The target is the probable chemoreceptor glutamine deamidase CheD from Ectothiorhodospira.

Target sequence: MNQDDAVQDIFLGPGDVRIGDANIRLRTVLGSCVSVTLWHPVKKIGGMCHYVIASSLVYRQDQETRFADQAIKVLIESMQKAGCPHNELEAKLFGGGCMFVDERTGQCREGTRVYTENVIKGKALLAQYGLSLKAEHSGGAGHRQLVFDIRTGDVWLKHLPLPEAAQVPVMEKNP

Starting minibinder: EPDFDSDDAQEVFFDIFFDRFMRELFDILKDGLSEEQKEKIRRILEIMMEEDKNTRWSRVSSDSSQ

Co-folded model of the target and the binder:
Amino acid sequence: MNQDDAVQDIFLGPGDVRIGDANIRLRTVLGSCVSVTLWHPVKKIGGMCHYVIASSLVYRQDQETRFADQAIKVLIESMQKAGCPHNELEAKLFGGGCMFVDERTGQCREGTRVYTENVIKGKALLAQYGLSLKAEHSGGAGHRQLVFDIRTGDVWLKHLPLPEAAQVPVMEKNP
Amino acid sequence: EPDFDSDDAQEVFFDIFFDRFMRELFDILKDGLSEEQKEKIRRILEIMMEEDKNTRWSRVSSDSSQ
Repeated sequence: MNQDDAVQDIFLGPGDVRIGDANIRLRTVLGSCVSVTLWHPVKKIGGMCHYVIASSLVYRQDQETRFADQAIKVLIESMQKAGCPHNELEAKLFGGGCMFVDERTGQCREGTRVYTENVIKGKALLAQYGLSLKAEHSGGAGHRQLVFDIRTGDVWLKHLPLPEAAQVPVMEKNP
Repeated sequence: EPDFDSDDAQEVFFDIFFDRFMRELFDILKDGLSEEQKEKIRRILEIMMEEDKNTRWSRVSSDSSQ
């Protein structure tokens, strides 16, 4: 193996935002969470975020990029600092899966809107910055693994449902 | 087809991801996890990781606008 040309994998967890060049692949795993990728097709610079919550309205000690608005803002700002203004970027959005499925119908259970709100908010924020999505793979049952290959701009994906043994009874809302 | 799979790195990332994901769900519900529930979730993660290792990566195509 030629170590001088080796591609580096960087894994993102909830709240992470990363920028990279053509020698980097950004990777993550998504359930109800959402990742946004930004890519500059000429400079071969890209970035990814991984957010958990659509709104930062909930007061928390750690004001951080687990919130969609903060994550996308930091991602766009980081790309601009790297010489990549937002009007030259390709945006893609992934995730927002439903983790719990009704065994009888095979459809997502009602009870939480977190995954739907994450997708809707991400799209709205990108539109506010003038970014239209070049690709999207969101919603549906199951989880996703992503690899964002910054050299090519491609996002590679696995999308798998939870195993039947993994299904947990739906928690009822607080009475 | 690129080979993105590294047994150690993906297993570590899956373990961390599902532990943190389940914690955030229970933070919203304001409940903790019992040791039995944690063990059940860990077994579920192991099954998911085996399925993921046996699944091919697909490139996400850009949608064409009409």

All structures and binding outcomes here are computational predictions, and none has been measured.

The first mutant, E1L+T55W, is expected to hurt binding. In the starting binder, E1 grazes target W156, while T55, in a loop, lies against target K158 and L160 and hydrogen-bonds to K158 through its backbone. The mutant cannot be placed reliably. Tryptophan may be too bulky at 55, but the two changes are not tested separately.

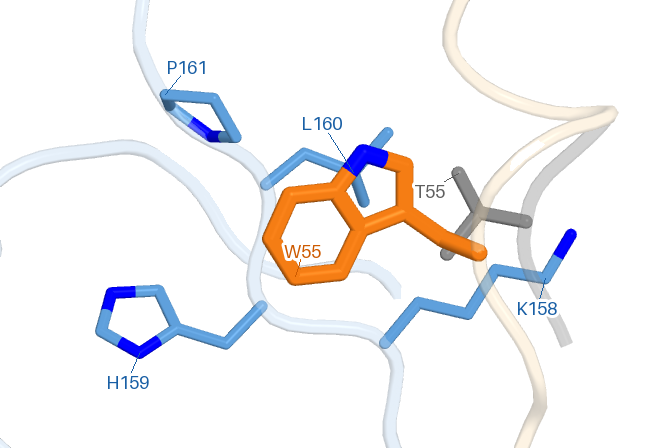
T55W near target K158, H159, L160 and P161, with the old side chain gray, the new one orange and target residues blue. Only one of the repeated predictions is pictured each time, with dashes for its possible hydrogen bonds; the description keeps to bonds found in a majority of the models.

F13I is also expected to hurt. Binder F13, in the first helix, only brushes target F11. The mutant's position on the target is uncertain, and so faint a starting contact does not explain the loss.

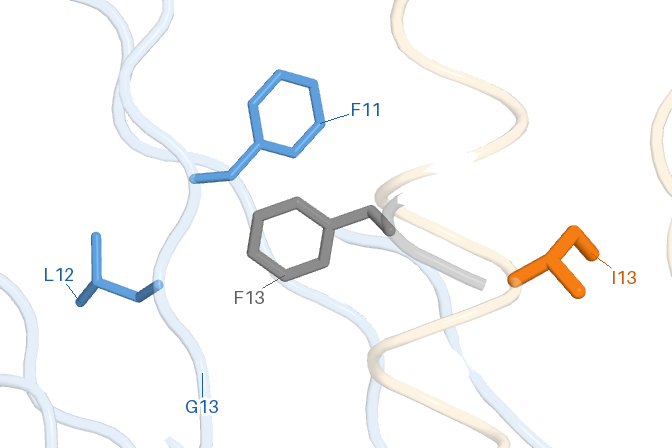
F13I, laid onto the earlier pose, beside target F11, L12 and G13.

R20Q+M48Y is expected to help, and becomes the best design so far. In the first helix, R20 hardly reaches target P14, whereas Q20 rests on target C33. In the second, M48 lies on target L162 and P163, and Y48 on H143 and L162. The binder shifts, bringing its E24 against target S32. An aromatic ring plausibly suits a histidine and a leucine, though either change could be responsible.

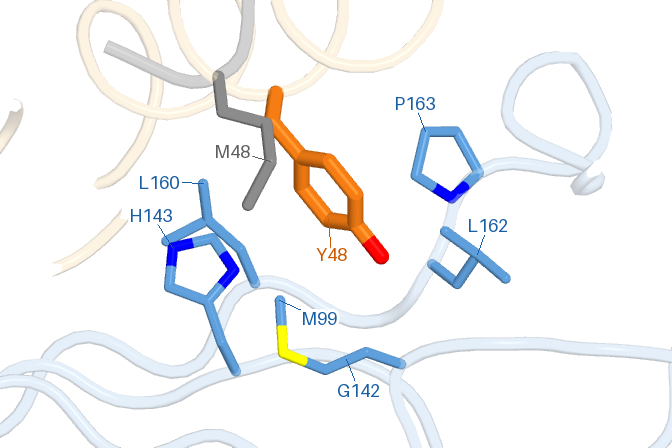
M48Y among target M99, H143, L160, L162 and P163.

With S64D, binding is expected to stay about the same. S64, in the binder's tail, skims target K134, and D64 has no lasting contact. A nearby lysine does not guarantee a salt bridge from a loose end. The change is not kept.

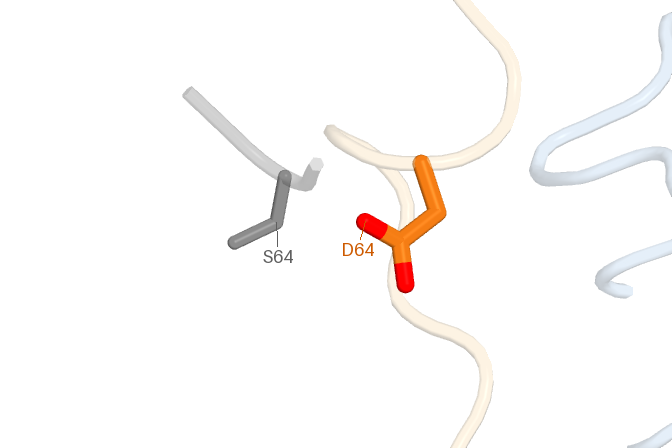
S64D, with the old binder laid onto the new pose and no target residue close enough to draw.

F17S+S58R is expected to hurt badly. F17, in the first helix, covers target V29, M99 and H143, and S58 pairs its strand backbone with target L157. No dependable pose emerges for the mutant. Serine is probably too small and polar for that largely hydrophobic patch, although arginine in the strand may share the blame.

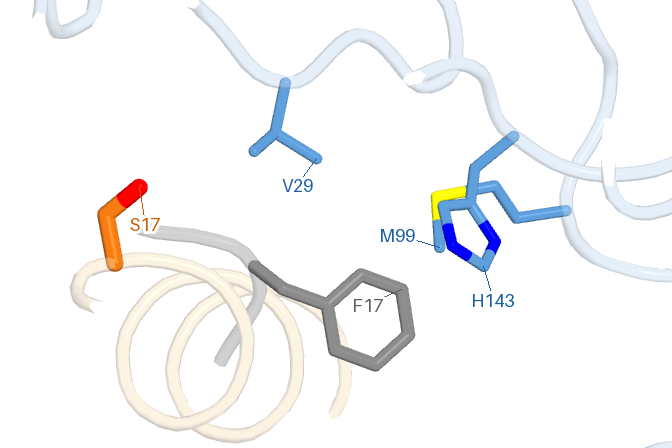
F17S, laid onto the earlier pose, with target V29, M99 and H143.

The single change V12F is expected to hurt. Both side chains touch target F11 from the first helix, but binder I16 now loses target F11 and V29, and binder E24 loses target S32. The larger ring seems to displace the helix from its seat.

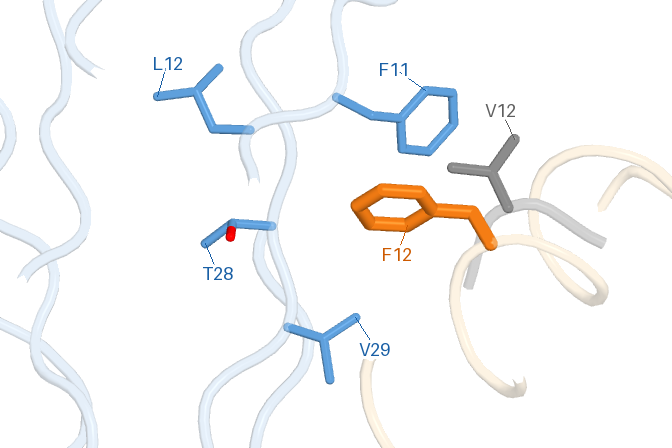
V12F beside target F11, L12, T28 and V29.

For F17Y+R59Y, the pair is expected to hurt. Y17 keeps the contacts with target V29, M99 and H143. Y59 still lies on target D154 and W156, but cannot form arginine's salt bridge to D154, a plausible cost. Binder Y48 gains hydrogen bonds to target H143 and the L160 backbone, while I16 comes away from target F11 and E24 from target S32.

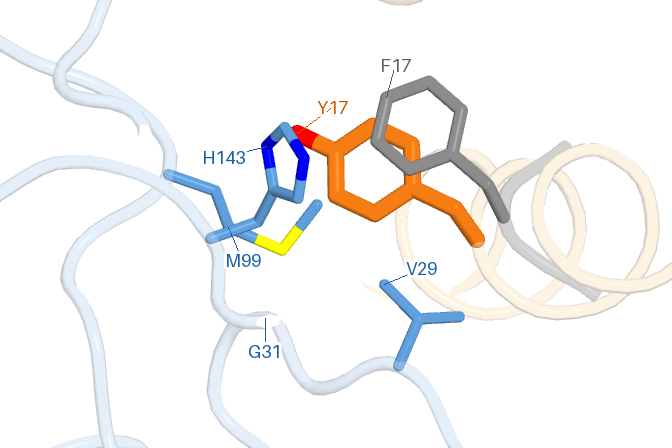
F17Y against target V29, G31, M99 and H143.

F21M is expected to make little difference. In the first helix, F21 sits on target M99 and F100, and M21 holds only F100. Elsewhere, binder D52 settles against target K158, while A9 and E24 lose contacts. A flexible hydrophobic side chain appears adequate here, but the design keeps F21.

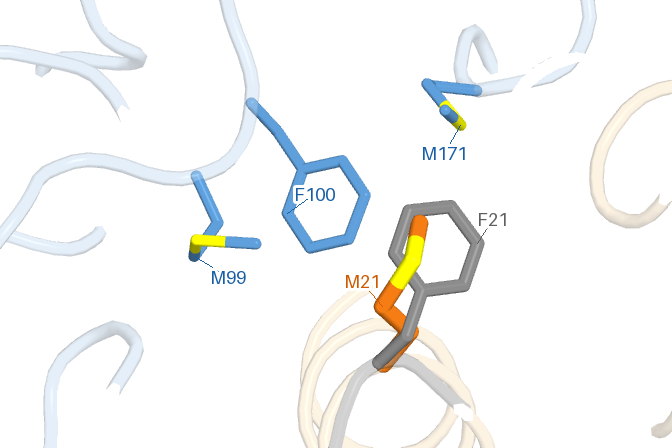
F21M near target M99, F100 and M171.

No clear change is expected from F17M+D52G either, and it is set aside. M17 reaches the same target V29, M99 and H143 as phenylalanine. At the end of the second helix, G52 gives up aspartate's hydrogen bond to target Q145 and salt bridge to target K158, but retains the backbone bond to K158. The acid may be dispensable, unless the two changes offset each other.

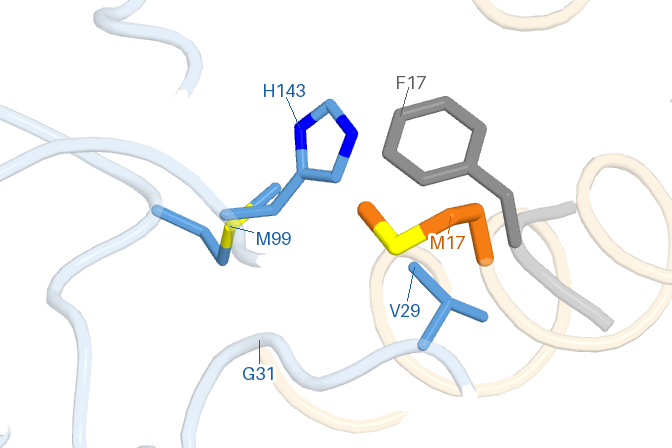
F17M against target V29, G31, M99 and H143.

F21M+K40A is expected to leave binding much as it is. This time M21 touches both target M99 and F100, as F21 does. In the second helix, A40 drops lysine's contact with target P169, and binder F13 picks up target H143. The P169 contact appears to matter little, and neither change is carried forward.

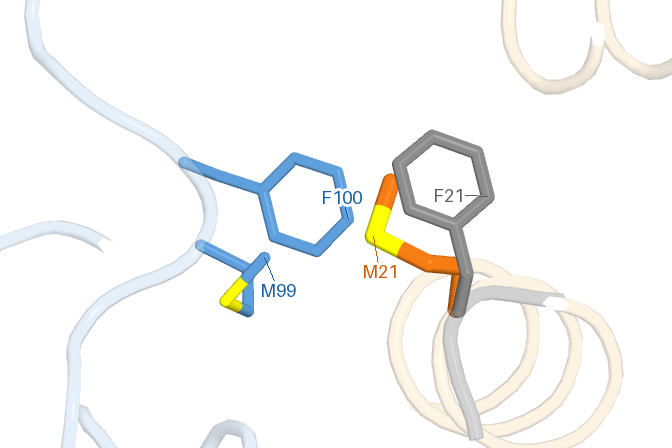
F21M beside target M99 and F100.

The mutant P2Y+L25F is expected to hurt. Near the binder's N terminus, P2 rests on target W156, but Y2 lies on target Q3 instead. In the first helix, F25 keeps leucine's contact with target F100 and adds V170. Proline fits well against aromatic rings, so losing that pairing may outweigh the added contact.

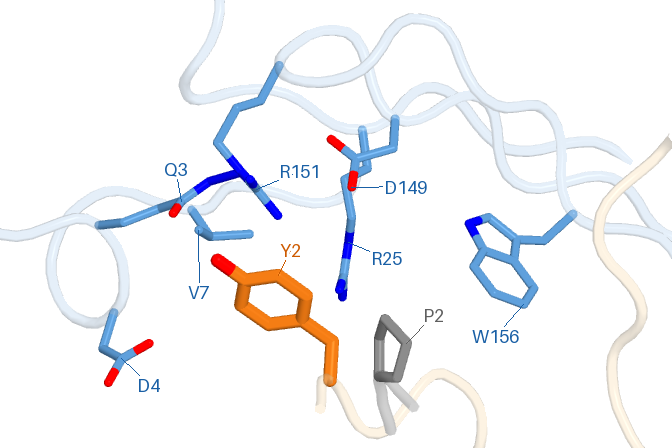
P2Y with target Q3, D4, V7, R25 and W156.

I16W+L25I is expected to hurt as well. Binder I16 touches target F11 and V29, whereas W16 leaves F11 and spreads across V29, L30, G31, M99 and H143. I25 no longer holds target F100. Binder F17 loses target V29 and F21 loses target M99, suggesting that tryptophan takes up space its neighbors were using.

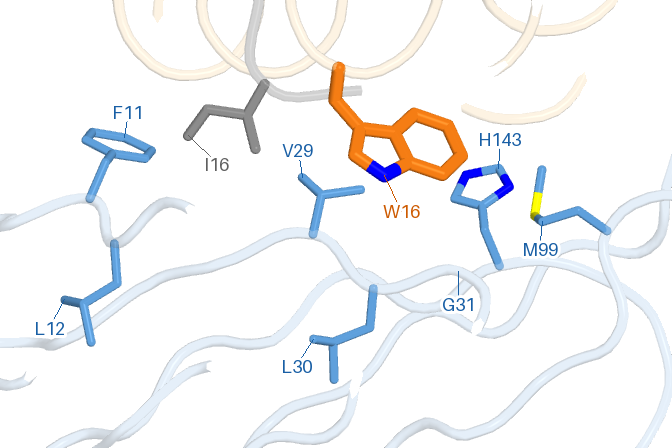
I16W among target F11, V29, L30, G31, M99 and H143.

E1P is expected to help, and this mutant takes over as the best design so far. The first residue's own contacts do not explain why: E1 lies on target W156, while P1 has no steady partner. Binder F13 gains target F11, R27 and T28, and D52 loses its side-chain bonds to target Q145 and K158. Proline may stiffen the terminus and let the first helix settle differently.

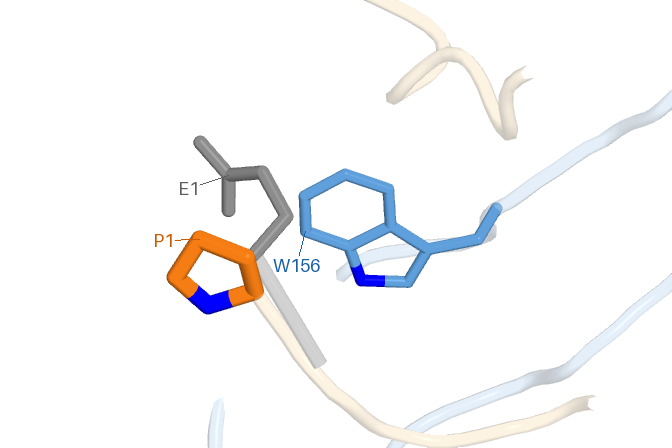
E1P next to target W156.

Combining F17L+R59Q is expected to hurt. L17 keeps only target H143, letting go of V29 and M99. Q59 stays on target D154 and W156, but a neutral hydrogen bond replaces the salt bridge. Binder F13 loses its recent gains while D52 recovers its bonds. Both changes remove something, so either may account for the decline.

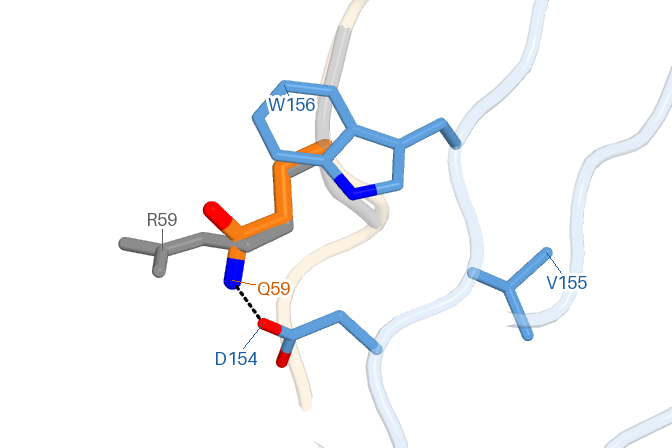
R59Q beside target D154, V155 and W156.

V12Y is expected to hurt severely. Y12 still touches target F11, but neighboring F13 leaves target F11, R27 and T28 and meets H143. Binder D52 again regains its bonds, evidently without making up the loss. Together with V12F, this suggests that position 12 has too little room for an aromatic ring.

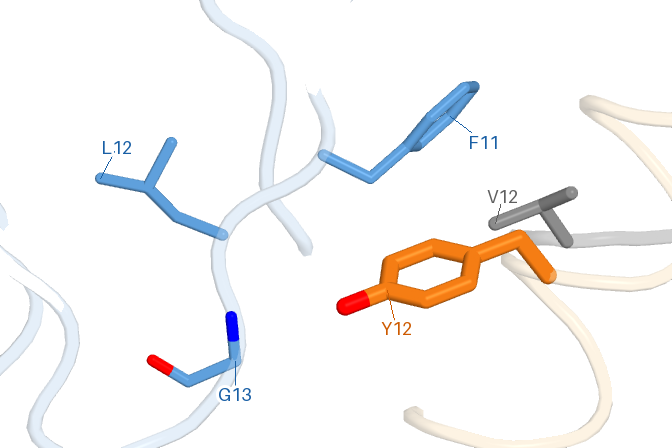
V12Y beside target F11, L12 and G13.

The pairing F17L+I44M is expected to hurt. Once more L17 holds only target H143. In the second helix, I44 lies against target A165 and A166, whereas M44 merely skims them and P163. Binder F13 also loses target F11, R27 and T28. Leucine seems unable to span the patch that phenylalanine, tyrosine and methionine cover, though it is never tested alone.

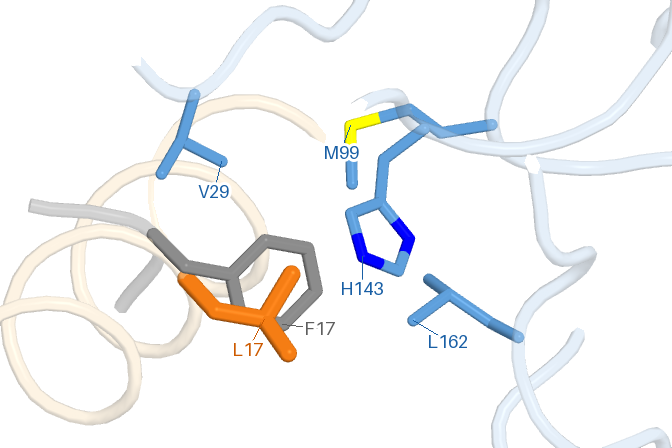
F17L with target V29, M99, H143 and L162.

F13I+D52S is expected to help, and is kept. F13 lies on target F11, R27, T28 and V29, and I13 trades R27 for Q145. S52 preserves the backbone bond to target K158 and the contact with L160, and adds a hydrogen bond to Q145. Binder Y48 also bonds to target H143. Since F13I alone is expected to hurt the starting design, the gain may come from serine, or isoleucine may fit only in the shifted pose.

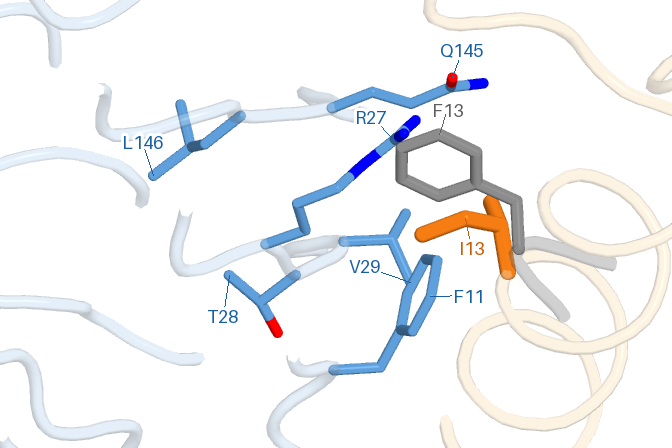
F13I among target F11, R27, T28, V29, Q145 and L146.

This last mutant is the best overall. It carries E1P+F13I+R20Q+M48Y+D52S and is predicted to bind far better than the starting design, with a confidently modelled interface.

Final design: PPDFDSDDAQEVIFDIFFDQFMRELFDILKDGLSEEQKEKIRRILEIYMEESKNTRWSRVSSDSSQ

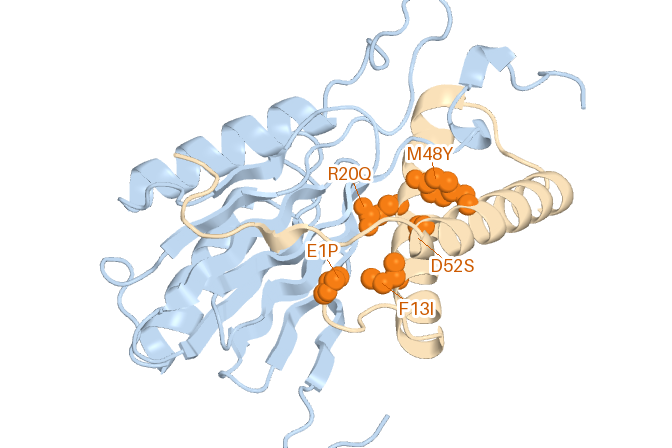
The final complex, with the target pale blue, the binder pale orange and the side chains that differ from the start as orange spheres.

The predictions favor a binder whose first helix lays hydrophobic side chains along target F11, V29, M99 and F100. Position 12 suits a compact valine, and isoleucines serve at 13 and 16 in the final pose. Position 17 needs enough reach to span target V29, M99 and H143, as phenylalanine or methionine does. Either also works at 21, with leucine at 25 against target F100. Beside these, binder Q20 hydrogen-bonds to the target backbone at V29 and G31, and E24 to target S32.

On the second helix, the favored design has tyrosine at 48, bonding to target H143 and lying along P161 to P163, and a small polar serine at 52 for target Q145. Binder S58 and V60 pair backbones with target L157 and V155, and R59 supplies a positive charge for target D154. Binder P2, F4 and W57 gather around target W156, with proline preferred to glutamate at 1, while D5 forms a salt bridge to target K158.

The clearest thing to avoid is an aromatic ring at 12. With less certainty, because the changes come in pairs, the predictions also disfavor serine or leucine at 17, tryptophan at 16 or 55, and replacing P2, L25 or R59.